# Antibody substitutions at a surface of riboflavin synthase

The antibody Fv covered a surface of riboflavin synthase made of neighbouring strands, their connecting loops and a helical stretch, where arginines lay among aromatic and aliphatic side chains. All structures and outcomes described here came from computation, and none was measured experimentally.

Target sequence: MFSGIVEGTGKARYSAGKLYVELPFEVKPGDSVAVNGACLTVVEFDGKTAVFDVGEETLKRTNLREARLVNLERALKLGDRLDGHIVTGHVDGTIRFITARRSGNTTWMAFEMPRERWGIAEKGSIALNGVSLTVARVEANRFWIQVIPYTLEVTNLGHLRPGDRVNYEIDVLARYVKRIMEAGV

Starting Fv: VH: QVHLQQSGAELLRPGTSVKMSCKASGYTFTDYTYGWTKQRPGHGLEWIGDIFAPLDLINYNEKFKGKATLTADKSSSTAYMQFSSLTSEDSAIYYCARFDLTVPDTEEEDYWGQGTSVTVSS VL: DIILTQDELSNPVTSGESVSISCRSSKSVYAPFFGHQLNWFLQRPGQSPQLLIYLASKRASGVSDRFSGSGSGTDFTLEISRVKAEDVGVYYCQQQALFPYTFGGGTKLEIK

Structure prediction before any mutation:
């Protein structure tokens, strides 16, 4: 499990079922790392570059095949602060970045509505490329987040271009509420 | 053809209010920011505020806060600015403009209305 | 507020010459992700302002390559090569890095 508070970014390259990622922190084989919000297991690490196996389903659901710069977070330890929200590392799919606008000291960024429209609510949480974010506004075909300059500087959100695919994960709380509503509880 | 048509010249008395319009045509109104600028002879250009139509997100120059009220009517594709408590200092040309300040990889265009001349008789 | 200072041109310019117009900002106009939030406008006599340059150095759509912008941080320059009669007017720099957005005082270009 993860918090959606990115620890850093790293260069990434996909080749033949493996993802090679430069890490800004130490890891051991068997450790879990969120790579653009996808939970992957370290296969090997040489002190700079980690290797991850990427399964077919993960590859289909994520932007990892084309990723060049990825957001990175190590799995939470017991006693860690949860400064974002609970992020499982199970990416639900990809959505496209549409546009950004400045408003004072904040940046508004628009993304396509995911298939799980029920998971997007104003003041609710979503993880985008592993970054925990609050949904600020919802429109029929897109939603908006507000981002401060620090987040744009330390994550790959500051490198997005219109049409770029980002990994998304619906808040697990919203998923359980939907399941309960369907069961008629 | 992208076009911004502003309302006609106004001659007004001190202490009254005026509501200026800026009607958009030739494109989808709701995708853009509409800004208002004051120009008096000898005083240059002064930004009043803007409205981002999709969200009705409004920013004011503090100098005009409480003085100016920005609105947008999506059904008529029209941005409005209302000025209250008029004084001779408010005599100016007021421009509306469409801006699309997107991420760096897109070309930028602006479109300006022709201006609305406001004269406040002392 | 960010103050933008523009120098006056001392004399009318000869048609076909190059001219440089300066704009100095009291604070940096750099915005992460968006770049240097410094625009240049031309207002021809009796007309509305027209965007020439945005992000300090990028030409707006349909603007002649005779116009180029440069600079960073607090010091910016608009250059106009092969000045023509249609270039007559007042040139304004504008910043959109910090509210309130502000304009320079303008630089009038006249041709002999």
């Amino acid at each position: 499990m993860f918090s959606g508070i990115v620890e850093g970014t790293g260069k990434a390259r996909y080749s033949a079922g493996k993802l090679y990622v430069e890490l800004p922190f130490e890891v051991k084989p068997g450790d879990s790392v969120a790579v653009n919000g996808a939970c992957l297991t370290v296969v090997e690490f040489d002190g700079k570059t980690a290797v991850f196996d990427v399964g077919e389903e993960t590859l289909k659901r994520t932007n990892l095949r084309e990723a060049r710069l990825v957001n990175l977070e190590r799995a939470l330890k017991l006693g860690d602060r949860l400064d974002g929200h609970i992020v499982t590392g199970h990416v639900d799919g990809t959505i496209r970045f549409i546009t950004a606008r400045r408003s004072g000291n904040t940046t508004w960024m628009a993304f396509e509505m995911p298939r799980e429209r029920w998971g997007i609510a104003e003041k609710g949480s979503i993880a985008l490329n592993g970054v925990s974010l609050t949904v600020a506004r919802v429109e029929a075909n897109r939603f908006w987040i507000q981002v401060i300059p620090y987040t744009l500087e330390v994550t790959n959100l500051g490198h997005l271009r219109p049409g770029d695919r980002v990994n998304y994960e619906i808040d697990v709380l919203a998923r359980y509420v939907k399941r309960i509503m369907e069961a008629g509880v | 053809q992208v076009h911004l048509q502003q309302s006609g010249a106004e001659l007004l008395r001190p202490g009254t209010s005026v509501k200026m319009s800026c009607k958009a045509s030739g494109y989808t109104f709701t995708d853009y920011t509409y800004g208002w600028t004051k120009q008096r002879p000898g005083h240059g250009l002064e930004w009043i505020g803007d409205i981002f139509a999709p969200l009705d997100l409004i920013n004011y120059n503090e100098k005009f806060k409480g003085k100016a009220t920005l609105t947008a009517d999506k059904s008529s594709s029209t941005a409005y600015m209302q000025f209250s408590s008029l004084t001779s200092e408010d005599s100016a040309i007021y421009y509306c403009a469409r801006f699309d300040l997107t991420v760096p990889d897109t070309e930028e265009e602006d479109y300006w209305g022709q201006g609305t001349s406001v004269t406040v008789s002392s | 507020d960010i103050i933008l200072t523009q120098d006056e041109l001392s004399n009318p310019v000869t048609s076909g010459e190059s001219v440089s117009i300066s704009c100095r900002s009291s604070k940096s106009v750099y915005a992460p992700f968006f770049g240097h939030q410094l625009n240049w406008f031309l207002q021809r006599p009796g007309q509305s302002p027209q965007l020439l340059i945005y992000l300090a150095s990028k030409r707006a759509s349909g603007v002649s390559d005779r116009f180029s912008g440069s600079g960073s941080g607090t010091d910016f320059t608009l250059e106009i090569s092969r000045v023509k009669a249609e270039d007559v007017g007042v040139y304004y720099c504008q910043q959109q890095a910090l509210f309130p957005y502000t304009f320079g005082g303008g630089t009038k270009l006249e041709i002999k």

Numbering runs sequentially along each chain. Antibody residues are marked heavy or light, and unmarked residues belong to the target. Each candidate was built on, and compared with, the best design up to that point, called the parent sequence.

## CDR-H1 and the flanks of the site

Heavy p.Thr33Leu, in CDR-H1, was predicted to impair binding. Both side chains only grazed target Arg101, so the contacts did not explain the loss, although leucine may have suited an arginine neighbour less well than a small hydroxyl-bearing residue.

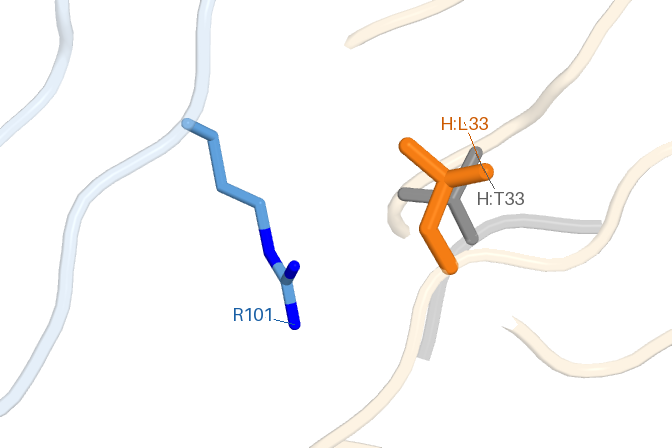
Heavy p.Thr33Leu is shown near Arg101, with the old side chain in gray, the new one in orange and target residues in blue. Here and below, any dashes link polar atoms that lie close in one sampled model; a bond that most other predictions lack is treated as absent in the text.

Heavy p.Leu57Val with light p.Phe33Met and p.Ala97Leu gave a predicted gain and became the parent sequence. In CDR-L1, light Met33 kept the phenylalanine's contacts with target Phe97, Ala100 and Gly158 and also reached Met109, Leu152 and Leu160. A flexible chain plausibly fitted this hydrophobic patch better than a rigid ring, though its effect was not isolated. Heavy Val57 made less contact with Trp108, and light Leu97 preserved a backbone hydrogen bond to Arg102.

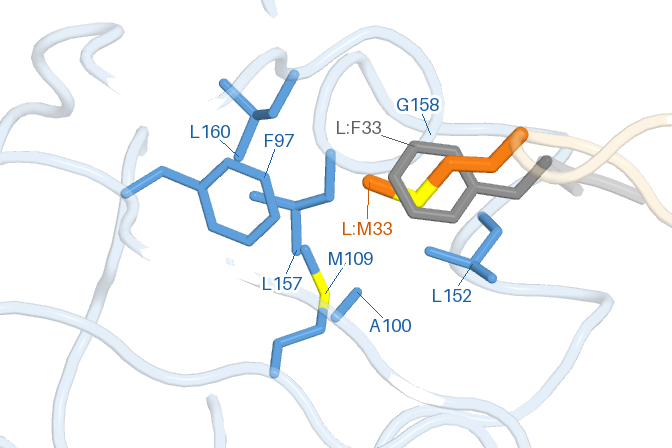
Light p.Phe33Met is shown among target Phe97, Ala100, Met109, Leu152, Leu157, Gly158 and Leu160.

## The central strand and neighbouring patches

Heavy p.Asp31Asn, p.Leu55Asp and p.Leu101Gly with light p.Gln96Phe produced a large predicted loss. In CDR-H2, heavy Asp55 formed a salt bridge with target Arg137 but gave up leucine's packing against Trp108 and Trp144. Heavy Asn31 lost aspartate's bonds to Arg101 and Arg142. Heavy Gly101 and light Phe96 retained backbone bonds to Arg102, but glycine had no side chain to rest against it. The new charge pair apparently could not offset these losses.

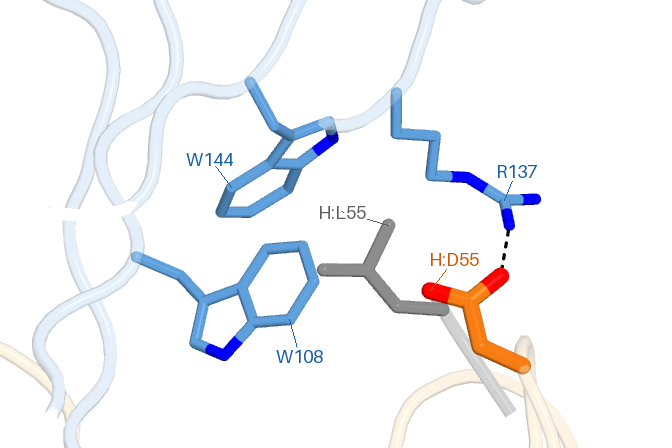
Heavy p.Leu55Asp is shown with target Trp108, Arg137 and Trp144.

With heavy p.Asp31Tyr and p.Leu101Tyr plus light p.Met33Asp and p.Gln96Glu, predicted binding was far weaker. The complex could not be modelled reliably, leaving the new contacts unknown. Placing a charge in the hydrophobic patch occupied by light Met33 was one plausible cause.

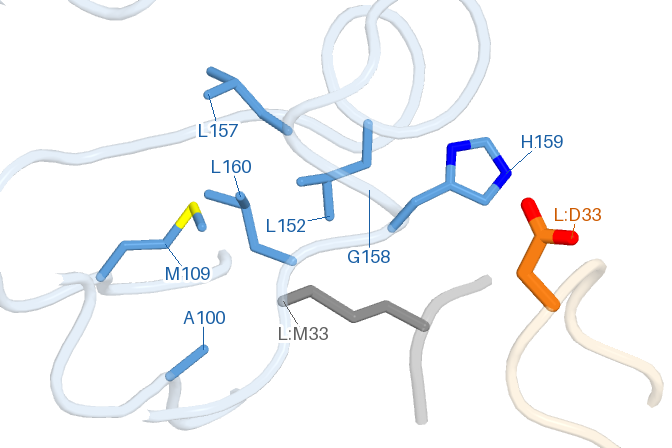
Light p.Met33Asp is laid onto the parent's pose, with target Ala100, Met109, Leu152 and Leu157 to Leu160.

Heavy p.Leu55Ser with light p.Phe34Tyr and p.Gln37Ile was predicted to be harmful. Heavy Ser55 still touched target Trp108 but no longer reached Arg137 or Trp144. Light Phe34 had lain against Ala100, Arg101, Arg102 and Thr107, whereas tyrosine kept only Arg102, and the adjacent light Met33 lost part of its patch. The added hydroxyl may have displaced CDR-L1. Light Ile37 packed against Arg102 as glutamine had.

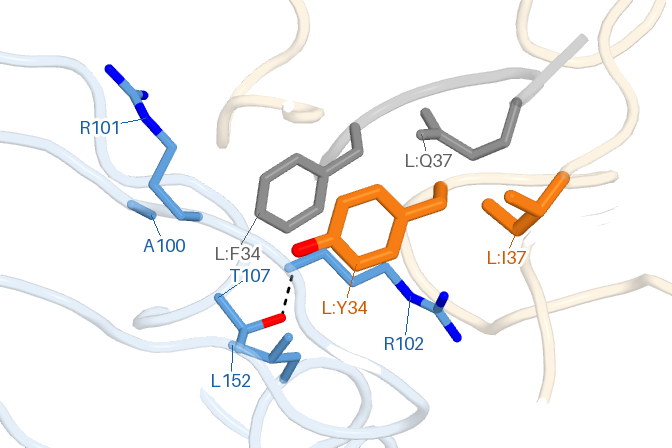
Light p.Phe34Tyr and p.Gln37Ile are shown with target Ala100, Arg101, Arg102, Thr107 and Leu152.

Heavy p.Asp31Tyr alone led to a predicted loss. Aspartate had made a backbone hydrogen bond to target Arg101 and a salt bridge with Arg142, while tyrosine merely brushed Arg101. Heavy Leu101 also lost its hold on Arg102, suggesting that the bulky ring disturbed CDR-H3 as well as its own site.

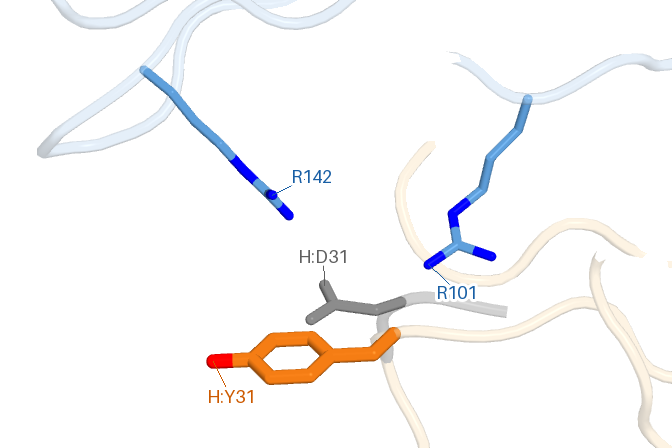
Heavy p.Asp31Tyr is shown beside target Arg101 and Arg142.

Heavy p.Leu55Trp and p.Asp100Trp with light p.Phe34Asn were predicted to impair binding severely. No dependable binding arrangement emerged. The candidate removed the salt bridge from heavy Asp100 to target Arg101 and the ring of light Phe34 while adding considerable bulk, and these effects could not be separated.

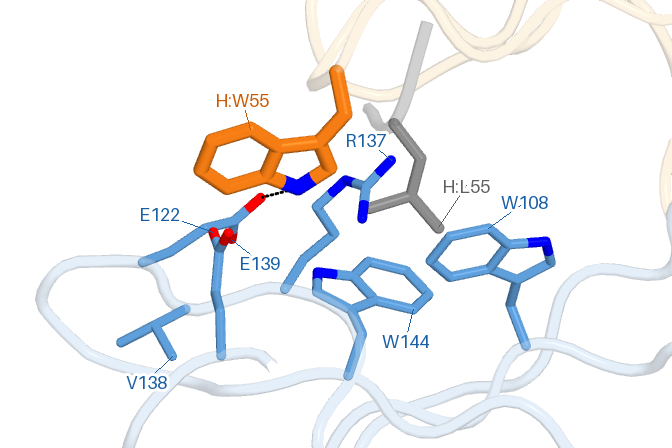
Heavy p.Leu55Trp is shown with target Trp108, Glu122, Arg137, Val138, Glu139 and Trp144.

## The CDR-H2 face and the CDR3 loops

Heavy p.Phe52Trp, p.Pro54Arg and p.Thr102Asp with light p.Gln37Arg left predicted binding about unchanged, and the parent sequence was kept. Heavy Trp52 covered target Arg101, Trp108 and Trp144 as phenylalanine had. Heavy Arg54 exchanged contacts with Arg137 and Trp144 for a salt bridge to Glu139, but sat near the like-charged Arg142. Heavy Asp102 paired with Arg101 as heavy Asp100 ceased to, and light Arg37 lost contact with Arg102. Gains and losses seemed to cancel.

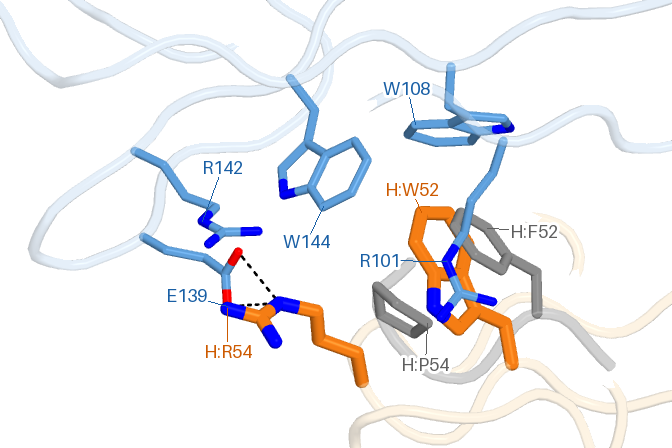
Heavy p.Phe52Trp and p.Pro54Arg are shown with target Arg101, Trp108, Glu139, Arg142 and Trp144.

Heavy p.Phe52Gly, p.Leu101Arg and p.Val103Glu were together predicted to be very harmful. Glycine removed the ring that had bridged target Arg101, Trp108 and Trp144. In CDR-H3, heavy Arg101 lost leucine's backbone pairing and packing with target Arg102, and heavy Glu103 only skimmed Pro162, against which valine had packed. The loss of nonpolar contact in both loops probably contributed.

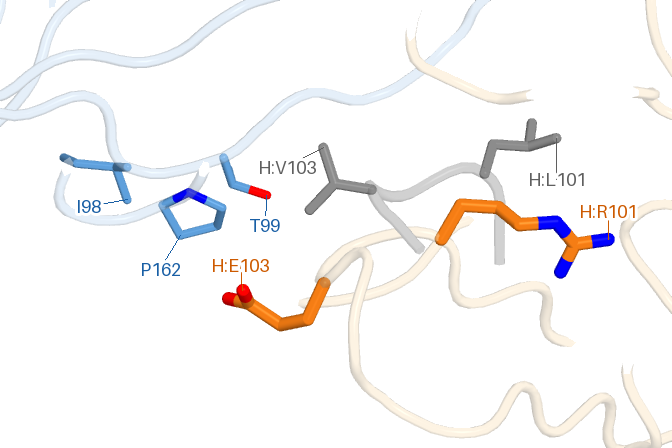
Heavy p.Val103Glu and p.Leu101Arg are shown with target Ile98, Thr99 and Pro162, the parent binder being laid onto the new pose.

Heavy p.Leu101Val with light p.Phe34Tyr, p.Phe99Leu and p.Tyr101Leu gave a large predicted loss. The binder's placement was too uncertain to assign contacts. In the parent sequence, light Phe99 and Tyr101 of CDR-L3 had covered the turn at target Gly104, with the tyrosine also bonding to its backbone. Leucines offered neither flat rings nor a hydroxyl, though the other substitutions could equally have been responsible.

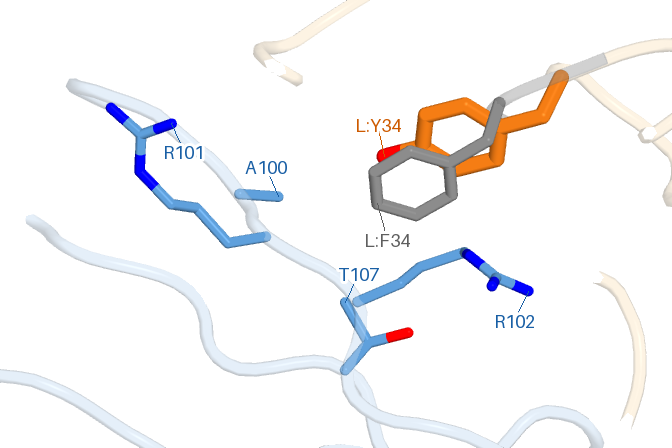
Light p.Phe34Tyr is laid onto the parent's pose, with target Ala100, Arg101, Arg102 and Thr107.

Heavy p.Leu55Ile was predicted to be harmless, with no clear gain, and was not carried forward. Isoleucine retained the packing against target Trp108, Arg137 and Trp144 and added a backbone hydrogen bond to Arg137. Together with the aspartate, serine and tryptophan candidates, this suggested a preference for a medium-sized aliphatic residue.

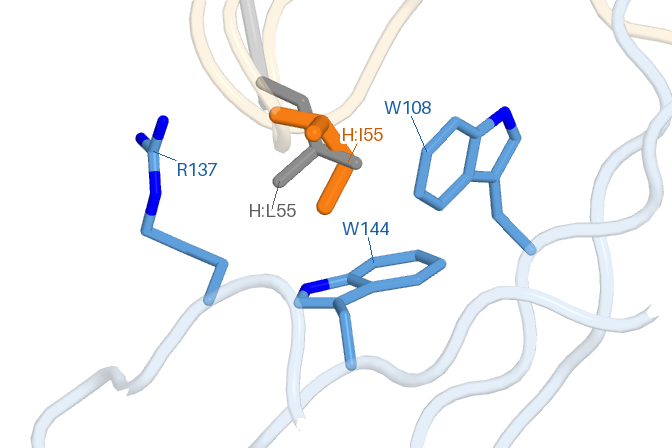
Heavy p.Leu55Ile is shown with target Trp108, Arg137 and Trp144.

Heavy p.Asp31Asn, p.Asp105Glu and p.Glu108Ile made little difference to predicted binding, so the parent sequence stood. Heavy Glu105 kept the salt bridge with target Arg161 and added packing against it. Heavy Asn31 and Ile108 made no lasting contact, giving up salt bridges with Arg142 and Arg101, respectively. Those pairs therefore appeared dispensable in this combination, and charge loss alone might not have explained the effect of heavy p.Asp31Tyr.

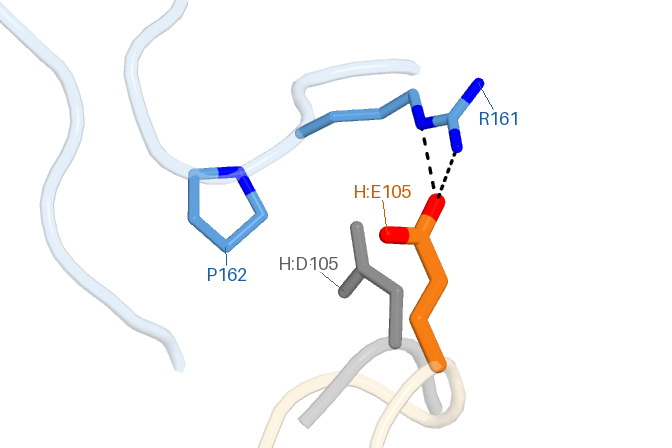
Heavy p.Asp105Glu is shown with target Arg161 and Pro162.

## CDR-L1 and the arginine-rich region

Heavy p.Phe52Trp and p.Asp100Gln with light p.Pro32Lys and p.Leu98Lys were predicted to improve binding, and this candidate became the parent sequence. Heavy Trp52 presented a larger ring to target Arg101, Trp108 and Trp144. Light Lys32 lay along Leu152, Gly158 and His159, where proline had touched Glu153. Heavy Gln100 gave up the salt bridge to Arg101, which gained a hydrogen bond from heavy Thr33, and light Lys98 made only glancing contacts in place of packing against Asn105. Since heavy Trp52 had also appeared in a neutral candidate, it could not be credited alone.

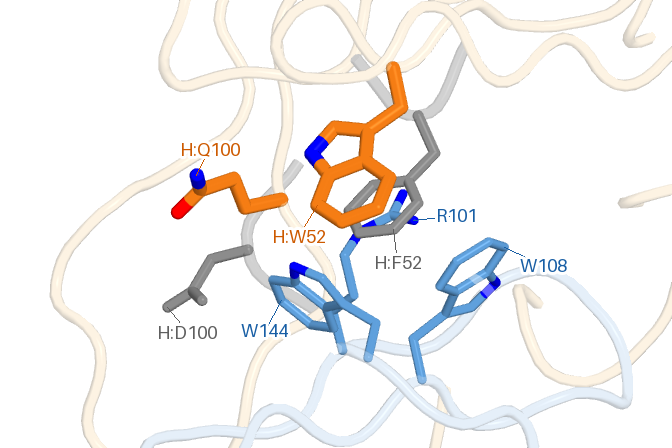
Heavy p.Phe52Trp and p.Asp100Gln are shown with target Arg101, Trp108 and Trp144.

Light p.Phe34Leu alone made predicted binding much weaker. No credible complex was obtained once the ring lying against target Ala100, Arg101, Arg102 and Thr107 was replaced. Hydrophobicity alone thus seemed insufficient. The tyrosine and asparagine candidates were consistent with a need for a flat, wholly nonpolar ring.

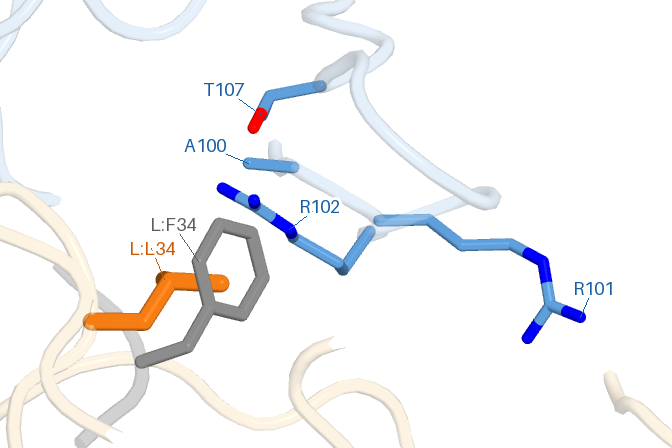
Light p.Phe34Leu is shown with target Ala100, Arg101, Arg102 and Thr107.

Heavy p.Pro54Glu was predicted to be helpful and entered the parent sequence. Proline had by then no stable target contact, whereas glutamate formed a salt bridge with Arg142, and heavy Leu55 packed against Trp108. The attraction apparently outweighed repulsion from nearby Glu139. Arginine at this position had met the same residues with the opposite charge, in a candidate with no net predicted gain.

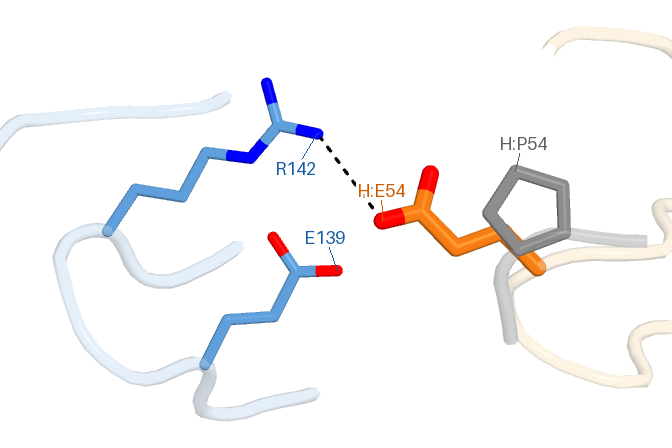
Heavy p.Pro54Glu is shown with target Glu139 and Arg142.

Heavy p.Tyr32Trp and p.Leu101Arg with light p.Gln96Lys resulted in a predicted loss, and the parent sequence was retained. Heavy Trp32, like tyrosine, hardly reached target Arg101. Heavy Arg101 and light Lys96 both lost backbone hydrogen bonds to target Arg102, and leucine's packing disappeared too. Positive charges beside the target's arginines may have pushed these loops away.

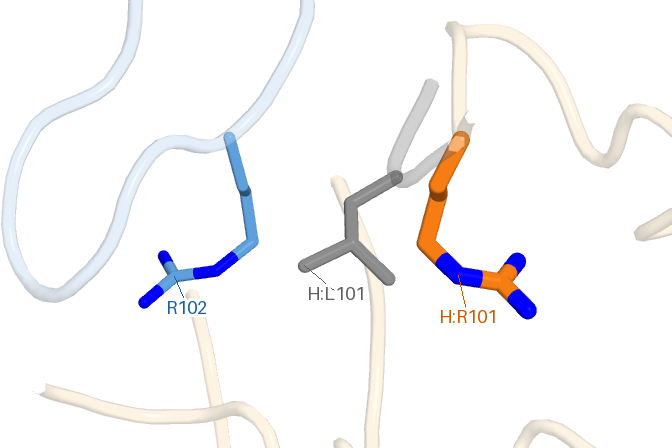
Heavy p.Leu101Arg is shown beside target Arg102.

## The assembled interface

The best design carried heavy p.Phe52Trp, p.Pro54Glu, p.Leu57Val and p.Asp100Gln, and light p.Pro32Lys, p.Phe33Met, p.Ala97Leu and p.Leu98Lys. Its predicted binding was far stronger than that of the starting Fv, and its interface was modelled with confidence.

Final Fv: VH: QVHLQQSGAELLRPGTSVKMSCKASGYTFTDYTYGWTKQRPGHGLEWIGDIWAELDVINYNEKFKGKATLTADKSSSTAYMQFSSLTSEDSAIYYCARFQLTVPDTEEEDYWGQGTSVTVSS VL: DIILTQDELSNPVTSGESVSISCRSSKSVYAKMFGHQLNWFLQRPGQSPQLLIYLASKRASGVSDRFSGSGSGTDFTLEISRVKAEDVGVYYCQQQLKFPYTFGGGTKLEIK

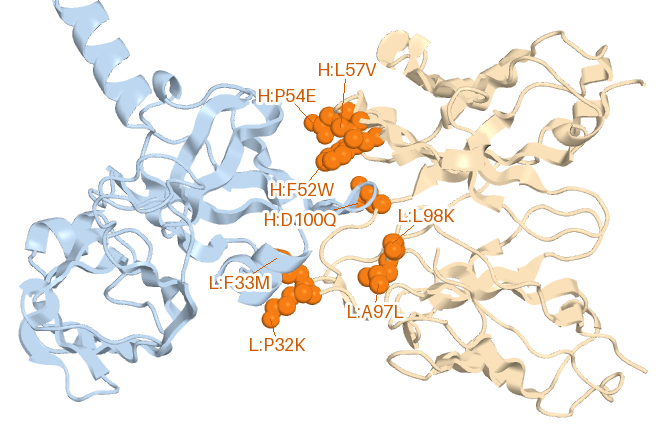
The final complex is shown with the target in pale blue, the binder in pale orange and the side chains that differ from the start as orange spheres.

The predictions favored a binder that gripped the target strand from Ala100 to Arg102 through both packing and backbone bonds. Light Phe34 was the clearest side-chain requirement. Heavy Leu101 also appeared important, although it was never changed alone, and the backbones of light Gln96 and Leu97 bonded to Arg102.

On one flank, the Trp108 and Trp144 surface favored an aromatic residue at heavy 52 and leucine or isoleucine at heavy 55, with glutamate at heavy 54 reaching Arg142. On the other, the patch around Phe97, Met109 and Leu152 suited a flexible hydrophobic residue such as methionine at light 33, with light Lys32 extending to His159.

The predictions disfavored leucine at light 34 or heavy 33 and tyrosine at heavy 31. Less certainly, because the evidence came from combined substitutions, they argued against polar groups in the hydrophobic patches, positive charges beside Arg102, and salt bridges gained at the expense of packing.